# Reshaping a minibinder against TreU

The surface of TreU that this binder covers is built from helices. Leucine, phenylalanine, alanine and isoleucine side chains form a nonpolar patch, with many lysines and arginines around it. The binder, 88 residues long, lays its second and third helices across this face.

Target sequence: MRDLQERKRELKTLLFNLAIEKNRATDETLRSVLEEAHQEVGNQLRKVRKEIEILVEEKEREFWNDFEFNGLD

Starting binder: SREEEIEKEIEKFREKGEEILEEVFKSRGLEEEYKKPLIEYVQWAIDEAVDDIKENGKPPISVEGFGEELFEDLNELLDDAEEEEEDN

The predicted pose of the binder on its target:
Amino acid sequence: MRDLQERKRELKTLLFNLAIEKNRATDETLRSVLEEAHQEVGNQLRKVRKEIEILVEEKEREFWNDFEFNGLD
Amino acid sequence: SREEEIEKEIEKFREKGEEILEEVFKSRGLEEEYKKPLIEYVQWAIDEAVDDIKENGKPPISVEGFGEELFEDLNELLDDAEEEEEDN
Repeated sequence: MRDLQERKRELKTLLFNLAIEKNRATDETLRSVLEEAHQEVGNQLRKVRKEIEILVEEKEREFWNDFEFNGLD
Repeated sequence: SREEEIEKEIEKFREKGEEILEEVFKSRGLEEEYKKPLIEYVQWAIDEAVDDIKENGKPPISVEGFGEELFEDLNELLDDAEEEEEDN
């Protein structure tokens, strides 16, 4: 869970930085490469976000189903 | 109808994203080079939320929660970008 949250933050930073570099680029070949990287990072971020959602839902189910673990304050 | 309710919810998220974007623009006095990347990031975030609403038939978080998270993310991203320029 914590590793996925760190990866999520890293991907958000990378996504934004790629957008900055893409807008700075004047060479069309470089700009095209940065656009492709930007799209790929966006796809990876979507995957990580969905993995986190699945794990959160699993933890919530386990918490509610755990009759022996009533004092989790 | 169900479809009308979904479209109304999608509209709320789009409006919230634009609201947060404007708030960040007003509050930070952004350098020109960050404006378009920030707009693109916000558009990406909105598109993700819209996809979630269409996939699930309801949003996974409230529109207010979406806005709070987006505002925090934008400020962190801008802070990080400005720090990298200072540190080389």

None of these binders has been made or tested, so every structure and every effect on binding is a prediction. Each variant is built from the running best and compared with it, and its replacements are carried forward only if it comes out ahead.

## Glu33Arg/Glu69Trp/Asp80Asn/Ala81His

Binder Glu33 forms a salt bridge with target Arg24, and Glu69 pairs with target Lys8 and Lys12, while Asp80 and Ala81 only graze TreU. What happens when all four change?

The variant comes out behind in the prediction. His81 rests on target Phe16 and Ile20 and hydrogen-bonds to Asn17, and Asn80 brushes target Arg9, but Arg33 and Trp69 find no lasting partner. The lost salt bridges probably outweigh the gains.

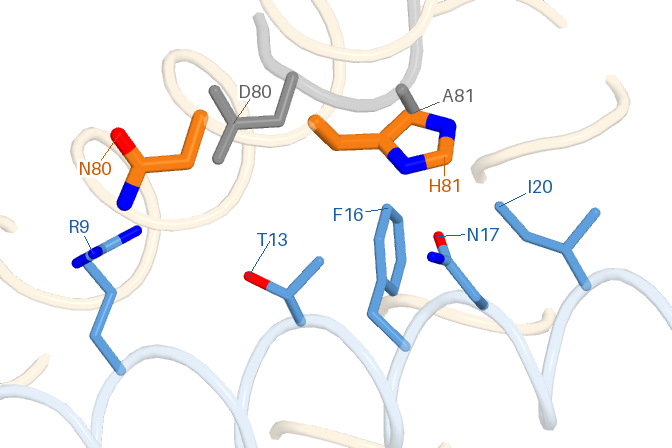
Ala81His and Asp80Asn, with old side chains in gray, new ones in orange, and target Arg9, Thr13, Phe16, Asn17 and Ile20 in blue. Here and below, any dashes link polar atoms that lie close in one sampled model; the text counts only contacts that most of the models share.

## Leu38Phe

Leu38, on the binder's second helix, sits against target Phe16. How does an aromatic ring fare there?

It is predicted to destabilize the complex. Phe38 still meets target Phe16, but binder Leu78 no longer does, suggesting that the larger ring crowds a shared site.

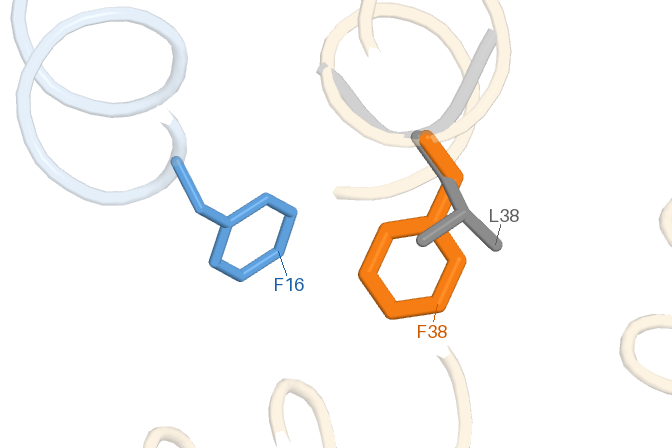
Leu38Phe beside target Phe16.

## Pro37Leu

Binder Pro37 nestles among target Phe16, Ala19, Ile20 and Asn23. What does leucine do in its place?

The prediction puts it behind. Leu37 keeps the nonpolar contacts but misses Asn23. Binder Tyr34 leaves target Ile20, Glu40 loses target Lys22, and Lys36 trades packing for a hydrogen bond at target Asn23. Proline's compact ring may help seat this whole stretch.

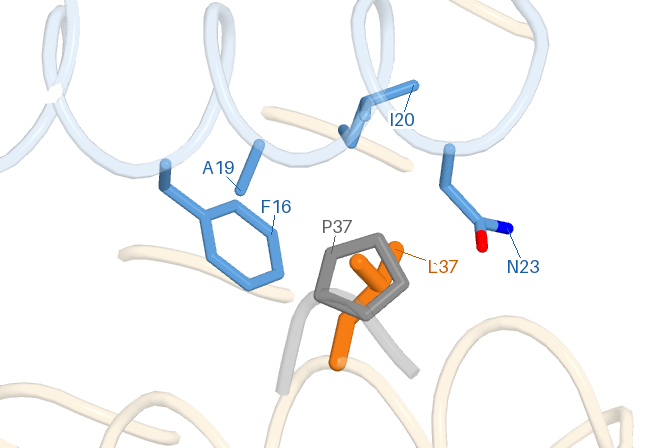
Pro37Leu among target Phe16, Ala19, Ile20 and Asn23.

## Tyr41Arg/Asp51Met/Asp52Asn/Asp80Ala

Binder Tyr41 lies on target Lys12 and Leu15. Asp51 pairs with target Arg46, Asp52 with target Arg49 and Lys50, and Asp80 skims target Thr13. What follows from adding an arginine and removing three acids?

The variant comes out far behind, and the prediction cannot place the binder reliably. A shift toward positive charge plausibly suits this basic surface poorly, though no single replacement can be blamed.

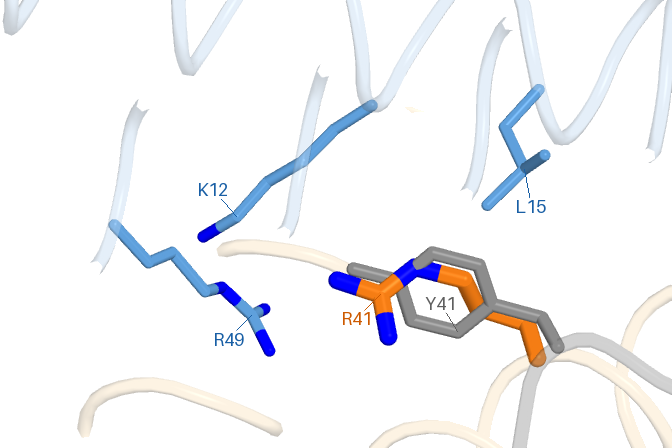
Tyr41Arg with target Lys12, Leu15 and Arg49.

## Trp44Phe/Glu86Ala

Binder Trp44 rests on target Leu15 and Leu45, while Glu86 has no regular partner on TreU. How do a smaller ring and an alanine compare?

Together they are predicted to stabilize the complex, and the variant becomes the running best. Phe44 keeps the leucine contacts and also reaches target Gly42, although binder Asp51 loses its bridge to target Arg46. Ala86 stays out of contact, so a closer fit of the ring is the likelier cause, but neither replacement is tried alone.

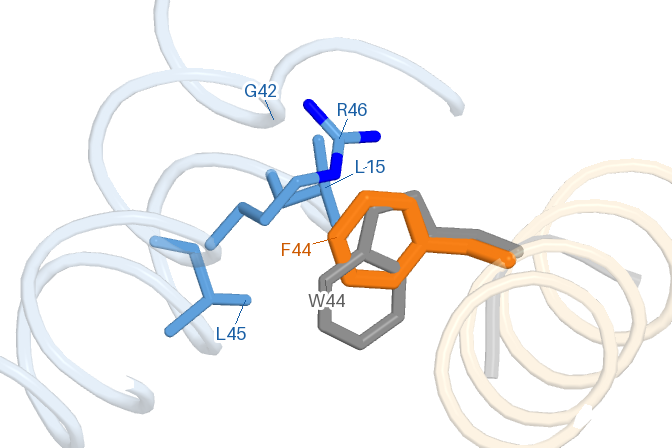
Trp44Phe with target Leu15, Gly42, Leu45 and Arg46.

## Glu33Asp/Leu77Ala

Binder Glu33 pairs with target Arg24, and Leu77, on the third helix, covers target Lys12, Thr13 and Phe16. What if both side chains are shortened?

The predicted complex is strongly destabilized. Asp33 preserves the salt bridge, but Ala77 reaches only target Phe16, which binder Tyr41 and Ala81 now also touch. The space vacated by leucine is probably the main cost.

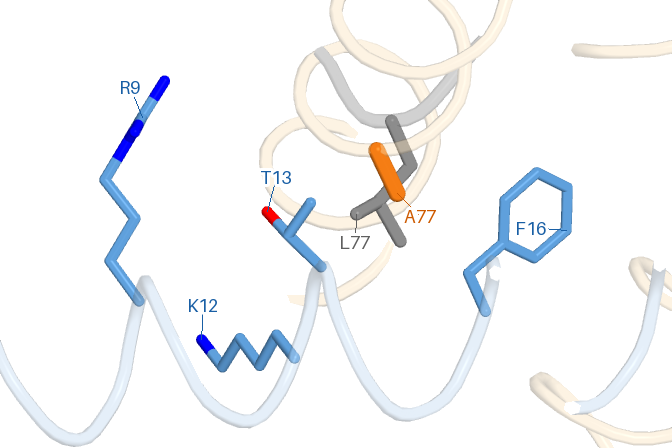
Leu77Ala with target Arg9, Lys12, Thr13 and Phe16.

## Tyr34His/Asp73Glu

Binder Tyr34 leans on target Ile20, and Asp73 lies against target Lys12 in a salt bridge. Do a smaller ring and a longer acid make a difference?

They come out behind in the prediction. Both new residues keep the old contacts, yet binder Glu69 loses its bridges to target Lys8 and Lys12. The longer acid may disturb that charge network, or the more polar histidine may suit Ile20 less well.

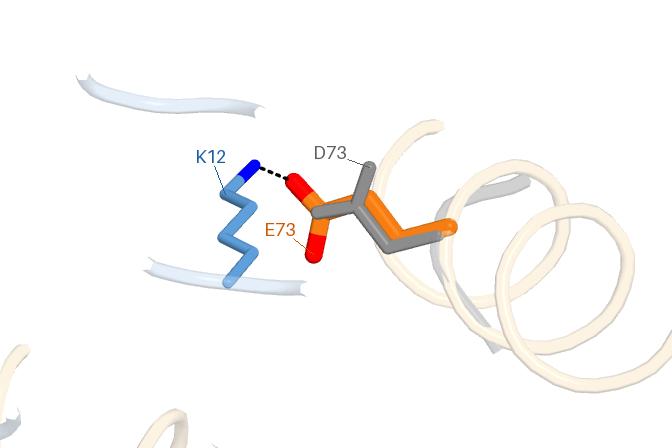
Asp73Glu beside target Lys12.

## Pro60Ile

Pro60, in a binder loop, just brushes target Glu53. What does isoleucine bring?

The prediction is essentially level, so proline stays. Ile60 makes fuller contact with target Glu53, but a nonpolar group probably gains little against a charged side chain.

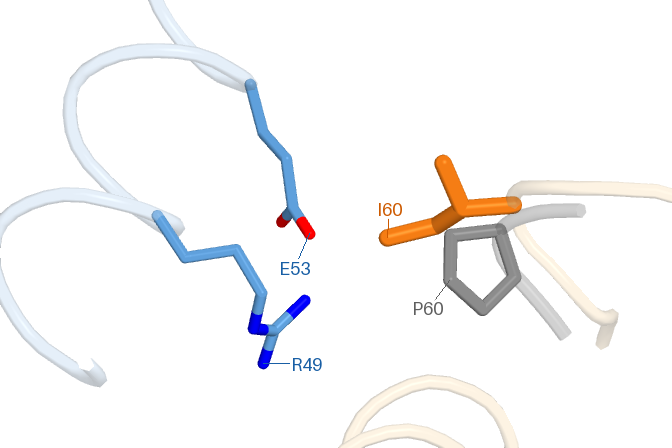
Pro60Ile near target Arg49 and Glu53.

## Glu40Gln/Glu69Leu/Leu77Trp/Asp80Ser

In the running best, Glu40 pairs with target Lys22, Glu69 with target Lys8 and Lys12, and Asp80 with target Arg9. Leu77 sits on target Lys12, Thr13 and Phe16. What if the acids turn neutral and the leucine grows?

This variant falls far behind in the prediction, with no dependable bound arrangement. Lost charge pairing and an oversized tryptophan are both plausible causes.

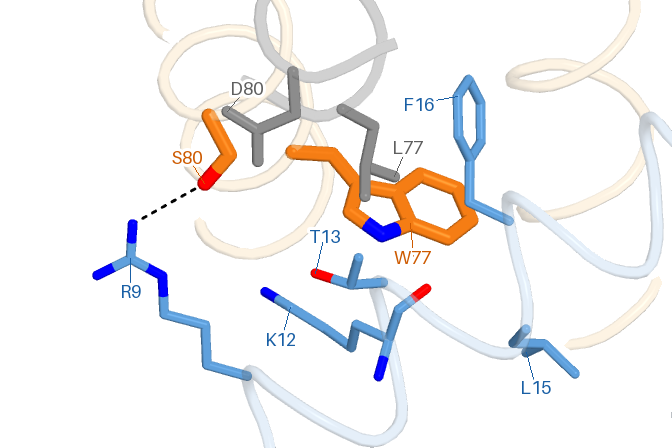
Leu77Trp and Asp80Ser with target Arg9, Lys12, Thr13, Leu15 and Phe16.

## Asp52Ser

Binder Asp52 forms salt bridges with target Arg49 and Lys50 and lies near the like-charged target Glu53. How does a small, neutral hydroxyl side chain fare?

Serine comes out ahead in the prediction and joins the running best. It rests against target Arg49 and hydrogen-bonds to Glu53, which plausibly turns a repulsion into an attraction. Other contacts shift too: binder Glu55 gains a bridge to target Arg49 while nearing Glu53, and binder Glu33 gains a backbone hydrogen bond with target Asn23.

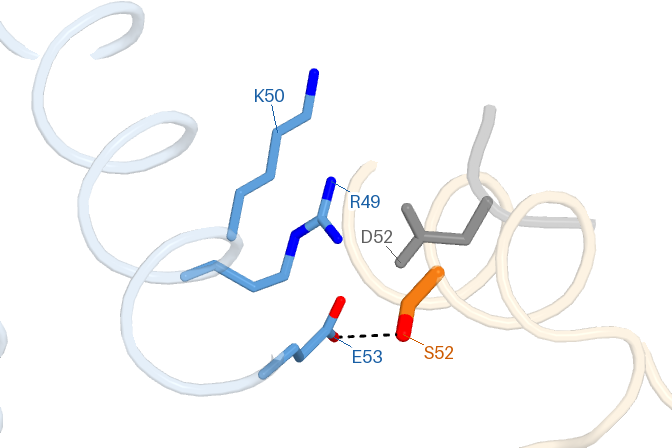
Asp52Ser with target Arg49, Lys50 and Glu53.

## Leu30Val/Glu33Ile/Glu48Asp/Ser52Asp

Binder Leu30 lies in a loop outside the interface. Glu33 engages target Asn23 and Arg24, Glu48 meets target Arg46 and Arg49, and Ser52 meets target Arg49 and Glu53. What happens when aspartate returns alongside three other replacements?

The predicted result is about even, and the running best stands. Val30 and Ile33 hold no contact, Asp48 still bridges to target Arg49, and Asp52 regains its bridges and its repulsion. Since serine was preferred on its own, something probably compensates, perhaps the new contacts of binder Tyr34 with target Phe16 and of binder Lys36 and Glu40 with target Asn23.

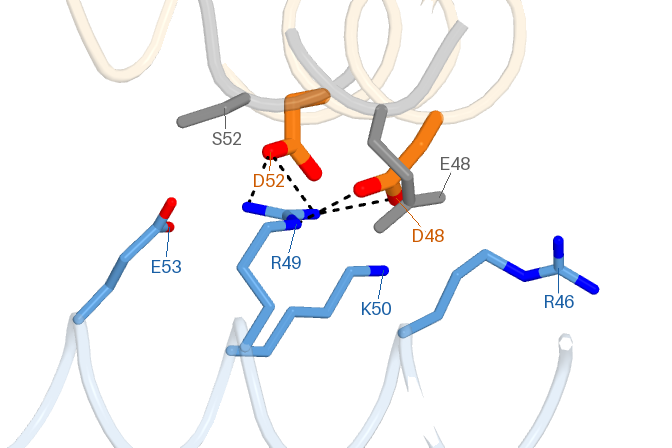
Glu48Asp and Ser52Asp with target Arg46, Arg49, Lys50 and Glu53.

## Glu19Ala

Glu19, on the binder's first helix, has no persistent contact with TreU. Does replacing it matter?

The prediction hardly moves, and the replacement is dropped. Ala19 makes no contact either, as fits a position away from the interface.

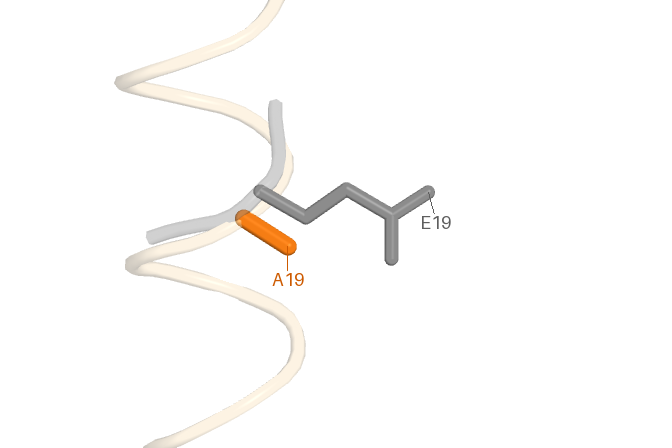
Glu19Ala, with no target residue near enough to show.

## Pro37Ala/Glu85Gly

Binder Pro37 fits against target Phe16, Ala19, Ile20 and Asn23, while Glu85 pairs with target Arg24. What comes of trimming both?

The pair is predicted to destabilize the complex severely. Ala37 loses target Asn23, as leucine did, and Gly85 cannot form the salt bridge. Binder Ser52 and Glu55 also let go of target Arg49. New packing by binder Glu33, Tyr34 and Lys36 apparently falls short, and either replacement could be responsible.

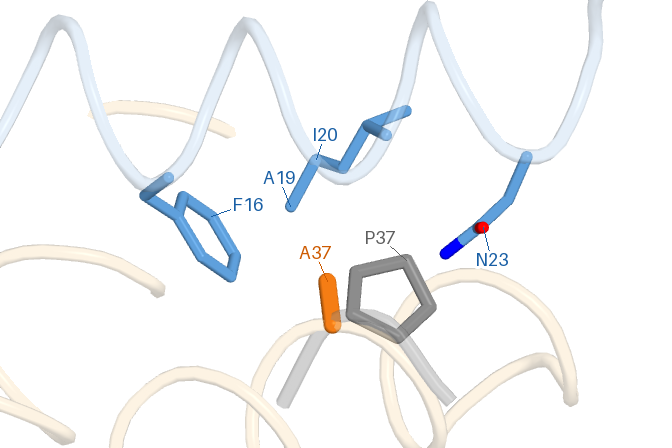
Pro37Ala among target Phe16, Ala19, Ile20 and Asn23.

## Leu78Val

Binder Leu78 is among the residues surrounding target Phe16. How does the shorter valine compare?

The two finish roughly level in the prediction, so leucine remains. Val78 only grazes the ring, and binder Lys36 takes over from Glu33 and Pro37 at target Asn23. Close packing from position 78 seems to add little, so its loss alone probably does not explain the Leu38Phe result.

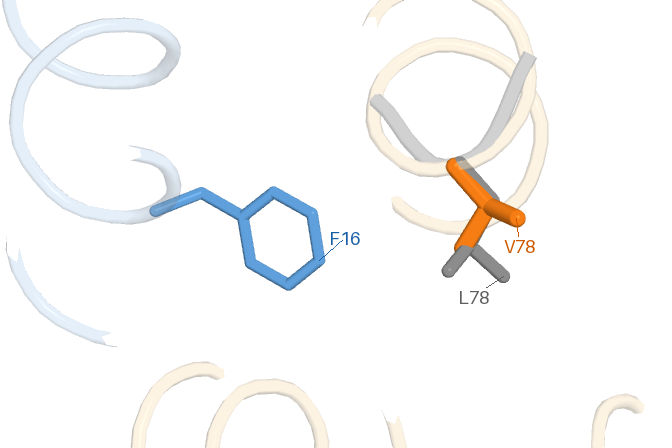
Leu78Val beside target Phe16.

## Tyr34Met/Glu40Tyr/Glu69Trp/Asp73Gln

Binder Tyr34 touches target Ile20, Glu40 pairs with target Lys22, and Glu69 and Asp73 share target Lys12. What do uncharged side chains do at these positions?

They come out far behind, and the prediction leaves the binder's placement uncertain. There are no reliable contacts to interpret, but removing acids that face lysines is a likely contributor.

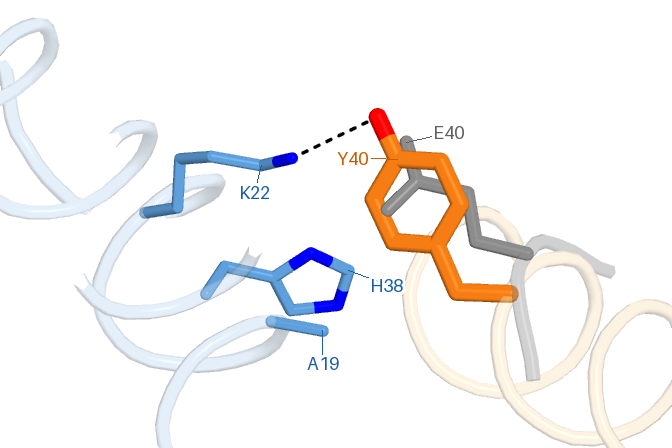
Glu40Tyr with target Ala19, Lys22 and His38.

## Glu55Leu/Leu77Pro

Binder Glu55 bridges to target Arg49 and Lys50 near Glu53, and Leu77 now rests on target Thr13 and Phe16. What is the effect of leucine at the first site and proline at the second?

A large destabilization is predicted. Leu55 disengages, Pro77 retains only target Phe16, and packing thins at binder Pro37, Phe44 and Ser52. Proline lacks a backbone NH and may distort the third helix, adding to the cost of the missing salt bridges.

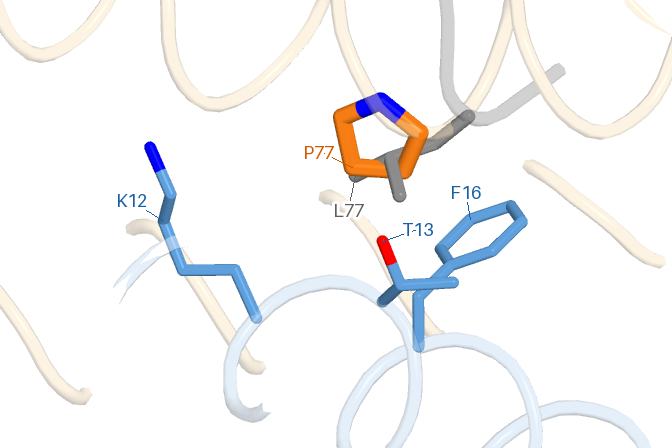
Leu77Pro with target Lys12, Thr13 and Phe16.

## Phe13His/Tyr41Phe/Ala45Met/Glu48Met

Binder Phe13 and Ala45 make no sustained contact with TreU. Tyr41 lies across target Lys12, Leu15 and Phe16, and Glu48 touches target Arg46 and pairs with Arg49. How does this set of replacements fare?

It comes out ahead in the prediction, and all four enter the running best. Met48 stretches over target Leu45, Arg46 and Arg49, and Phe41 keeps tyrosine's contacts. Met45 brushes target Lys12, while His13 stays clear. Binder Glu69 and Glu76 lose their bridges to target Lys12 and Arg9, respectively.

Methionine can lie against both leucine and the hydrocarbon stems of arginines, which may repay the lost charge pairs, though no replacement here can be credited alone.

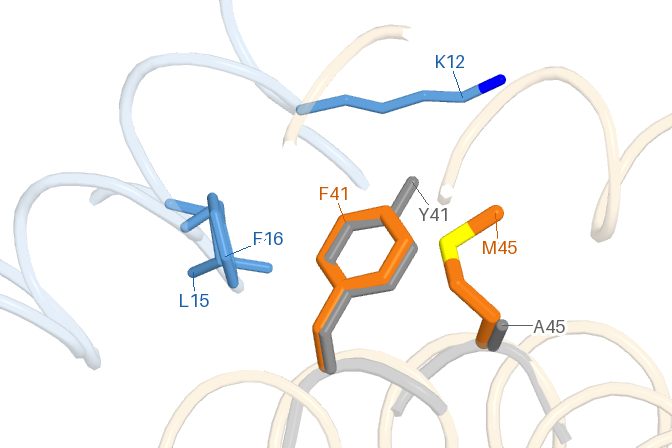
Tyr41Phe and Ala45Met with target Lys12, Leu15 and Phe16.

## Tyr34Ile

Binder Tyr34 still leans on target Ile20. What changes with a branched aliphatic side chain?

Predicted stability is about the same, and tyrosine is kept. Ile34 makes the same contact, suggesting that this site needs nonpolar surface more than it needs a ring.

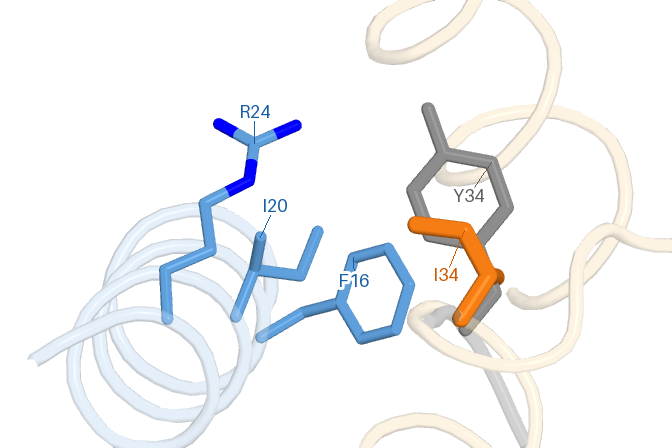
Tyr34Ile with target Phe16, Ile20 and Arg24.

## What TreU wants from a binder

The best design overall carries Phe13His/Tyr41Phe/Trp44Phe/Ala45Met/Glu48Met/Asp52Ser/Glu86Ala and comes out far ahead of the starting binder in the prediction, with a confidently modelled interface.

Final binder: SREEEIEKEIEKHREKGEEILEEVFKSRGLEEEYKKPLIEFVQFMIDMAVDSIKENGKPPISVEGFGEELFEDLNELLDDAEEEEADN

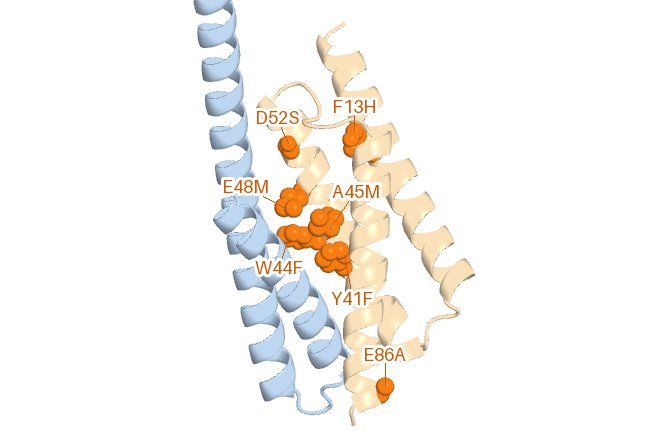
The whole final complex, with the target in pale blue, the binder in pale orange, and side chains that differ from the start as orange spheres.

The predictions favor a closely fitted nonpolar center. Binder Pro37, Leu38, Phe41 and Leu77 surround target Phe16, while Phe44 and Met48 extend the packing over target Leu15, Gly42, Leu45 and the neighboring arginines. Size matters here: single replacements show that proline is preferred to leucine at 37, and leucine to phenylalanine at 38. Every variant that replaces Leu77 falls far behind, although each carries other changes. There is more freedom at binder position 34, which accepts isoleucine, and at 78, which accepts valine.

Around that center, the predictions favor acids facing the target's bases: binder Glu33 and Glu85 at target Arg24, Glu40 at target Lys22, Glu55 at target Arg49 and Lys50, and Asp73 at target Lys12. Local surroundings still count. At binder position 52, beside target Glu53, a small neutral hydrogen-bond donor is preferred to aspartate when nothing else changes.

The predictions argue against crowding or hollowing out the site around target Phe16, placing proline within the binder's third helix, and stripping several acids at once. A salt bridge appears most affordable to give up when good packing or a hydrogen bond takes its place at the same position.